Mutating a nanobody against a cyanobacterial BrnT family toxin

The surface this nanobody covers on its target, a BrnT family toxin from Cyanophyceae, combines two neighboring phenylalanines in a helix with several largely hydrophobic strand residues and a few acidic side chains. Every structure and every effect on binding described here comes from computation, with nothing measured at the bench.

Target sequence: MFPLQKEAEMVFFDPLAIHDLDPGCITEERFIAVGMGNMGSLLVVIYTLRGEVIRLISARRATKQERKTYEKGI

Starting nanobody: EVQLVESGGGLVQTGDSLRLSCAASGSNIIILFMAWFRQAPGKQRELVARVLSINRAKYADFAKVRFTISRDTAKQTVYLQMSSLRPEDTAVYYCAVTTPYGPYWGQGTQVTVSS

In silico complex, binder last:
């Protein structure tokens, strides 16, 4: 279990979360989600698919610029 | 509790095209990925294509040229346009979706390509 993992799991239930490919990894297909955790923080979550199941890799709090991007998408 | 309804399979000839459809239904569902897999007799199930959004799709090598995956988010439906079909494309084609609660799979639709 990594830091913020339980809070980050709630990002996948945010219907406004922004998902895209993670450009920083070329050895496997990774994805990035920007969305709200259950403690009211905006998080950036790196994840992958294993057998069509979401597998969390890491999570951090969003920067101010990432928050602006999220807010414009809503 | 996502229900998947696949359609569009059948018997066709080499060189024909087919369009597979898979509609997902369920109340208040969040679908992150929609995908097509296939399984030929005696073989392992393999990814054909997966789509996150219209501009973010991944294809297996055998599918890159001849198949196109697309997604209609308003209808929660994924399509697989198959062109220039060959006997080796004969398989059961399965729809799959990825949700926060895990994956869901359709029942499969048979595609048979005769020579």
């Amino acid at each position: 279990m990594f830091p913020l993992q339980k809070e980050a799991e709630m990002v996948f239930f945010d219907p406004l979360a922004i998902h895209d490919l993670d450009p920083g990894c070329i050895t496997e297909e990774r994805f990035i989600a920007v969305g709200m955790g259950n403690m009211g923080s905006l998080l950036v979550v790196i994840y992958t698919l294993r057998g069509e199941v979401i597998r969390l890799i890491s999570a951090r709090r969003a920067t101010k610029q990432e928050r602006k991007t999220y807010e414009k998408g809503i | 509790e996502v229900q998947l309804v696949e359609s569009g399979g059948g018997l066709v000839q080499t060189g024909d095209s087919l369009r597979l459809s898979c509609a997902a239904s369920g109340s208040n569902i969040i679908i992150l990925f929609m995908a097509w897999f296939r399984q030929a007799p005696g073989k392992q199930r393999e990814l054909v294509a997966r789509v996150l959004s219209i501009n973010r799709a991944k294809y297996a090598d055998f599918a890159k040229v001849r198949f196109t995956i697309s997604r209609d988010t308003a209808k929660q439906t994924v399509y697989l346009q198959m062109s220039s079909l060959r006997p080796e494309d004969t398989a059961v084609y399965y729809c799959a979706v990825t949700t926060p609660y895990g994956p869901y799979w359709g029942q499969g639709t048979q595609v048979t390509v005769s020579s």

Numbering runs sequentially along each chain and follows no antibody scheme. Mutated residues always belong to the binder, and the partners they touch belong to the target. Each variant is built on and compared with the template, meaning the best design so far.

The first variant combines I30L, F33T and P100V. In CDR1, Ile30 rests on target Phe13 and Pro15, and Phe33 on Phe31, Tyr47 and Leu49, while Pro100 in CDR3 touches Phe12 and Phe13. Predicted binding is far weaker. No reliable complex emerges, and although losing the aromatic ring is a plausible cause, the three effects cannot be separated.

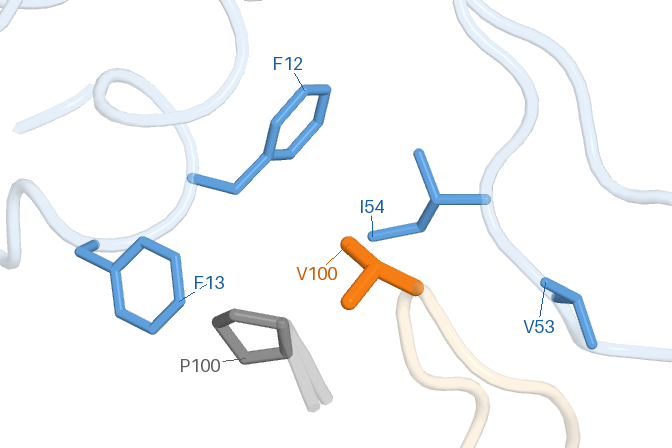
P100V is laid onto the template's pose near target Phe12 and Phe13, with the old side chain gray, the new one orange and target residues blue. In every panel, a dashed line is a polar contact in that particular model; the text follows the consensus of the predictions, so the two can differ.

I30E alone puts an acid where isoleucine meets target Phe13 and Pro15. It is predicted to impair binding severely. The binder cannot be placed with confidence, probably because a charge is costly to bury against these nonpolar rings.

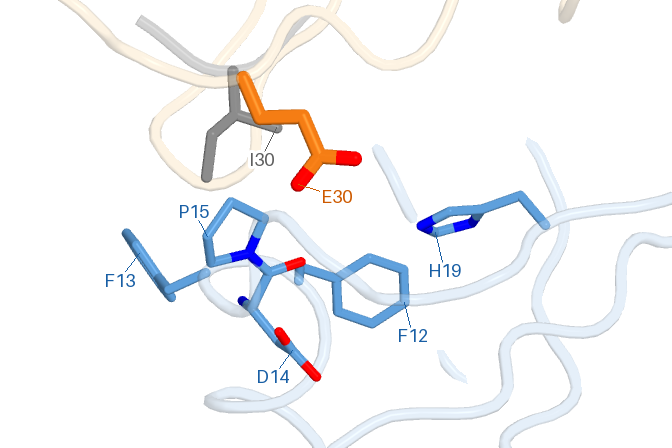
I30E is overlaid on the template's pose beside target Phe13, Asp14 and Pro15.

Next come F33L, R56Q and P103W. Phe33 covers the target's hydrophobic strands, Arg56 in CDR2 forms a salt bridge with Asp20 and touches Leu21, and Pro103 in CDR3 lies against Glu52 and Val53. The variant underperforms badly in silico. Its docking is uncertain, so the lost ring, lost charge and added bulk all remain suspects.

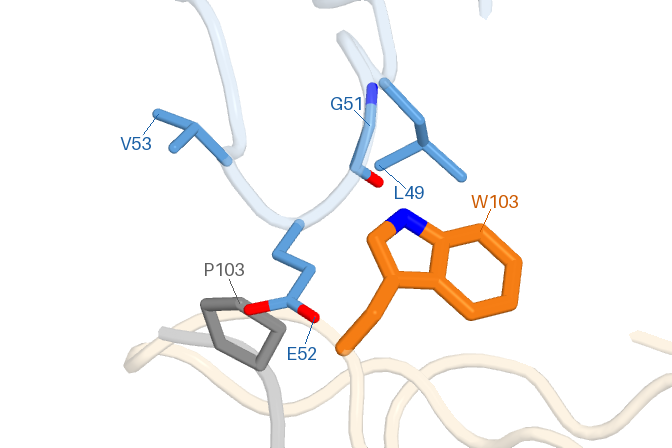
P103W is shown with target Leu49, Glu52 and Val53.

F33P, K58D and P103S change Phe33 and Pro103 again, along with CDR2's Lys58, which pairs with target Glu29. Predicted affinity is much lower, and there is no trustworthy pose. Proline may distort the binder's strand, and aspartate could repel Glu29.

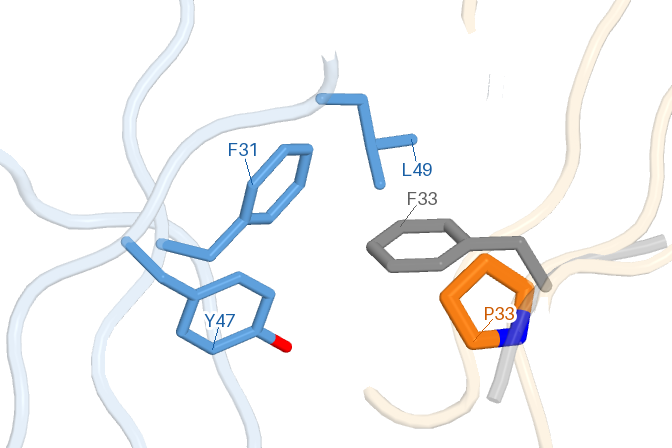
F33P is superimposed on the template's pose by target Phe31, Tyr47 and Leu49.

R56G, K58R and Y101H alter the partners of target Asp20 and Glu29, plus the CDR3 tyrosine lying on Phe13. Together they are predicted to be very harmful. Arg58 keeps the salt bridge and His101 still meets Phe13, but Gly56 holds no lasting contact, which points to the missing arginine as the likeliest cause.

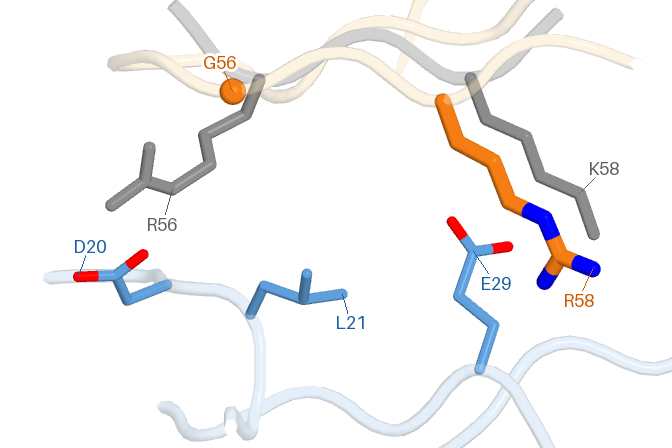
K58R and R56G appear with target Asp20, Leu21 and Glu29.

K58D by itself reverses the charge that pairs with target Glu29. Predicted binding is weaker. Asp58 now sits close to another acid, so repulsion is a reasonable explanation. Binder Ile30 also leaves Pro15, and binder Thr98 loses its hydrogen bond to the Glu52 backbone.

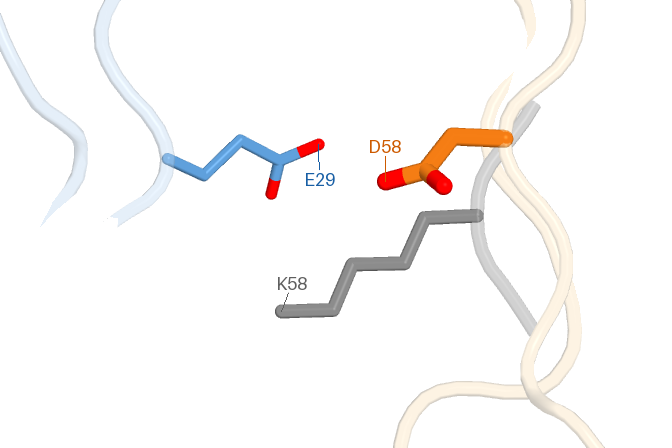
K58D is drawn beside target Glu29.

L32I reshapes a CDR1 side chain that touches target Phe12, His19 and Ile54. This variant outperforms the template in silico and replaces it. Ile32 keeps Phe12 and His19 but not Ile54, and binder Phe33 gains His19. Elsewhere, binder Ile30 loses Pro15, Leu52 loses Asp20, and Thr98 loses its bond to Glu52. The contacts do not explain the gain, though a side chain branched at the beta carbon may suit the local backbone.

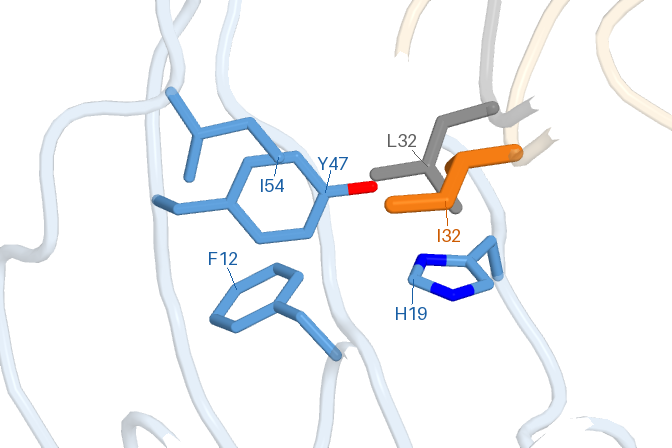
L32I sits among target Phe12, His19, Tyr47 and Ile54.

I32T introduces a hydroxyl where the new isoleucine meets target Phe12 and His19. Predicted affinity is lower. Thr32 retains only His19, suggesting that branching is not enough without a nonpolar surface for Phe12.

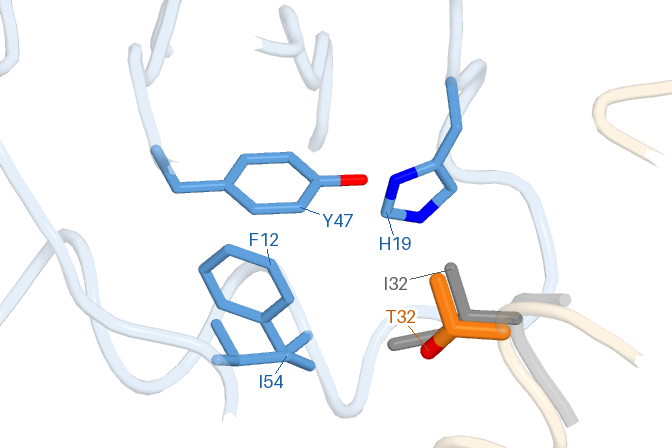
I32T is shown with target Phe12, His19, Tyr47 and Ile54.

I30Y, S53P and Y101L replace two residues on target Phe13 and a CDR2 serine that just grazes His19. The set is predicted to impair binding greatly. Tyr30 trades Phe13 for Pro15 and His19, Pro53 finds no stable partner, and Leu101 stays on Phe13. Binder Lys58 also loses its salt bridge, so the cost may be spread across the interface.

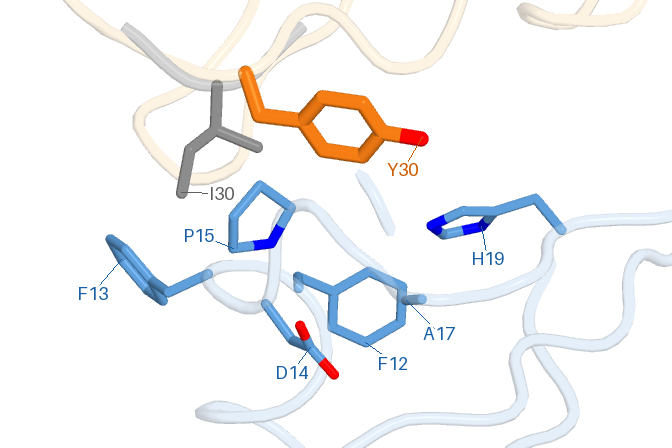
I30Y appears near target Phe13, Pro15 and His19.

I32A, R56H and P100D affect the contacts with target Phe12 and His19, with Asp20, and with Phe12 and Phe13, respectively. Predicted binding is far weaker, and no convincing complex forms. Reduced packing, a lost salt bridge and an acid facing aromatic rings could each contribute.

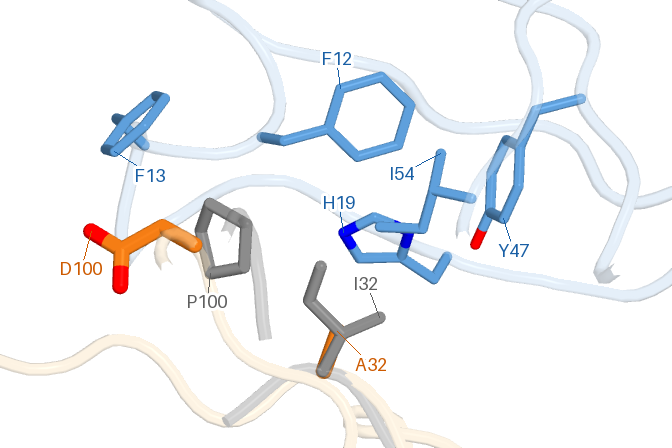
I32A and P100D are laid onto the template's pose by target Phe12, Phe13 and His19.

F33P, P100F and P103T replace the ring on target His19, Phe31, Tyr47 and Leu49, the proline on Phe12 and Phe13, and the proline on Glu52 and Val53. The variant underperforms in silico. In a shifted pose, Phe100 reaches Glu9, Phe12, Ile54 and Leu56, and Thr103 hydrogen bonds to the Glu52 backbone. Pro33 keeps only His19, a loss that probably outweighs those additions.

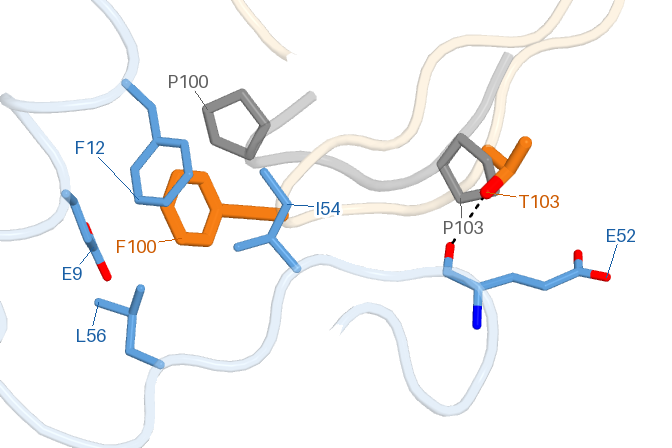
P100F and P103T are shown with target Phe12, Glu52 and Ile54, with the old binder laid onto the new pose.

I30P, P100I and P103T change the isoleucine on target Phe13 and the same two CDR3 prolines. Predicted affinity is much higher, and this becomes the template. Pro30 touches Phe12, Phe13 and Pro15, while Ile100 holds both phenylalanines and adds Ile54. Thr103 hydrogen bonds to the Glu52 backbone, plausibly helped by the backbone NH and hydroxyl that proline lacks. Binder Ile29 gains Phe13 and Ile32 gains Tyr47 and Ile54, although binder Phe37 and Arg50 let go of Glu52. Fuller packing and backbone bonding probably both help, but no single mutation can take the credit.

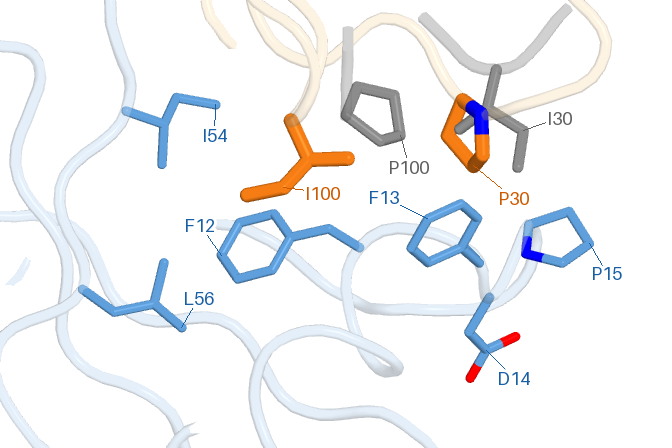
P100I and I30P are drawn with target Phe12, Phe13, Pro15 and Ile54.

I32V trims a carbon from the side chain now touching target Phe12, His19, Tyr47 and Ile54. It is predicted to be harmless but no improvement, so the template keeps isoleucine. Valine reaches the same partners, consistent with a preference for branched, nonpolar residues here.

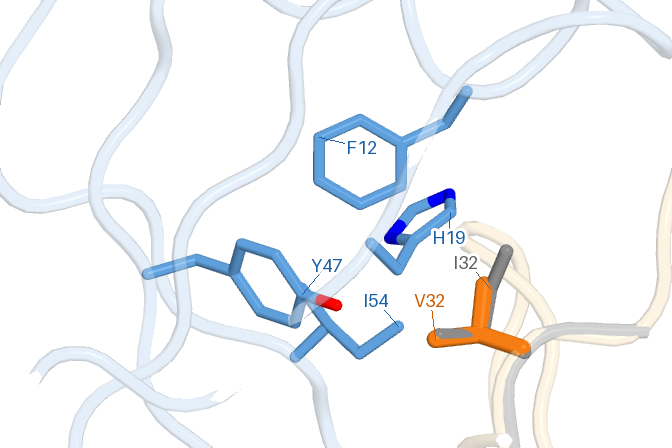
I32V lies among target Phe12, His19, Tyr47 and Ile54.

R56M, I100D and T103H replace the arginine paired with target Asp20, the isoleucine on Phe12, Phe13 and Ile54, and the threonine bonded to Glu52. In silico, the variant underperforms by a wide margin. It yields no dependable pose, but a charge in the hydrophobic patch and a missing salt bridge are likely liabilities.

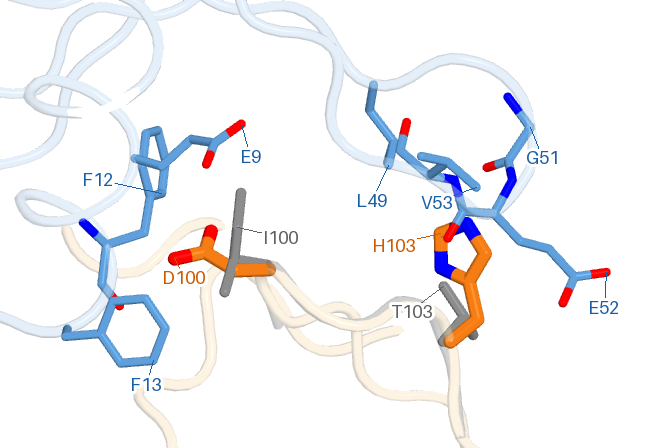
T103H and I100D are overlaid on the template's pose near target Phe12, Phe13 and Glu52.

F33Y, T98I and T99V all involve target Ile54. Phe33 touches it along with Phe31, Tyr47 and Leu49, while in CDR3 Thr98 leans on it and Thr99 only brushes it. The combination is predicted to be very harmful. Without a credible complex, it is unclear whether the added hydroxyl or the altered loop is responsible.

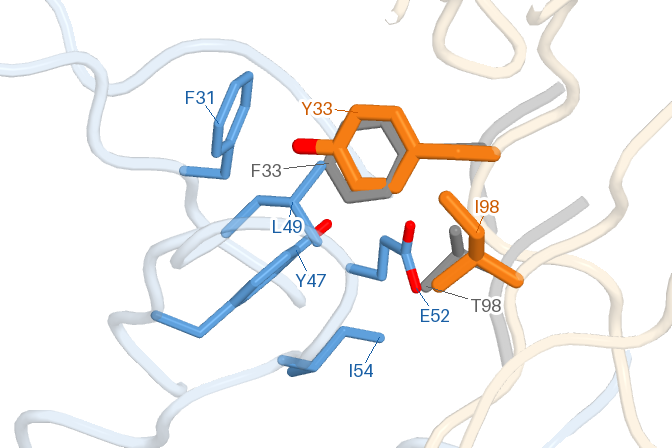
F33Y and T98I appear with target Phe31, Tyr47, Leu49 and Ile54.

P30L swaps out the ring resting on target Phe12, Phe13 and Pro15. Predicted binding is weaker. Leu30 touches Phe13, Asp14 and Pro15 but misses Phe12, and binder Ile29 loses Phe13. Proline may hold CDR1 in a shape that fits both phenylalanines.

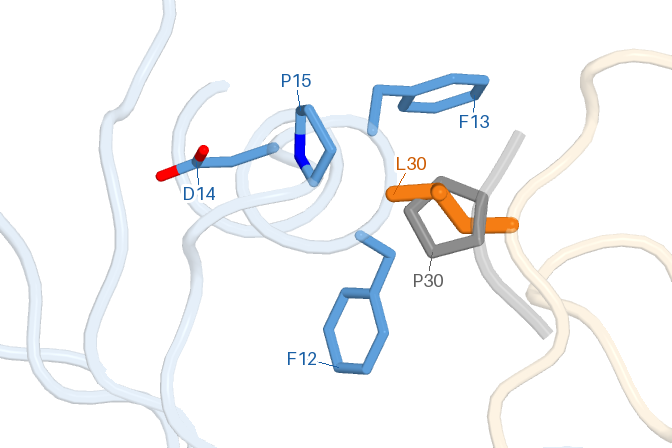
P30L is shown beside target Phe12, Phe13, Asp14 and Pro15.

The best design overall carries I30P, L32I, P100I and P103T. Its complex is modelled with confidence, and its predicted binding is far stronger than that of the starting nanobody.

Final sequence: EVQLVESGGGLVQTGDSLRLSCAASGSNIPIIFMAWFRQAPGKQRELVARVLSINRAKYADFAKVRFTISRDTAKQTVYLQMSSLRPEDTAVYYCAVTTIYGTYWGQGTQVTVSS

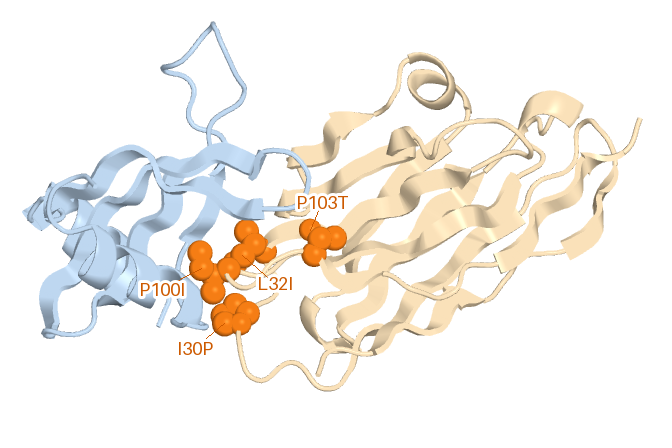
The whole final complex shows the target in pale blue and the binder in pale orange, with side chains that differ from the start as orange spheres.

For this target, the predictions favor close nonpolar packing around Phe12, Phe13 and Ile54. The binder supplies it with proline at 30, isoleucine or valine at 32 and isoleucine at 100, supported by Ile29 and Tyr101. They also favor keeping binder Phe33 over target Phe31, Tyr47 and Leu49, and binder Arg56 on Asp20, though neither was ever mutated alone.

Around the target's acidic loops, the modelled interface uses positive charges and hydrogen bonds. Binder Arg50 pairs with Glu29, Thr103 bonds to the Glu52 backbone, and framework Arg45 and Trp105 also engage Glu52. The predictions argue against acids at binder positions 30 and 58, threonine at 32 and leucine in place of Pro30. On the weaker evidence of combined mutations, they also discourage an acid at 100.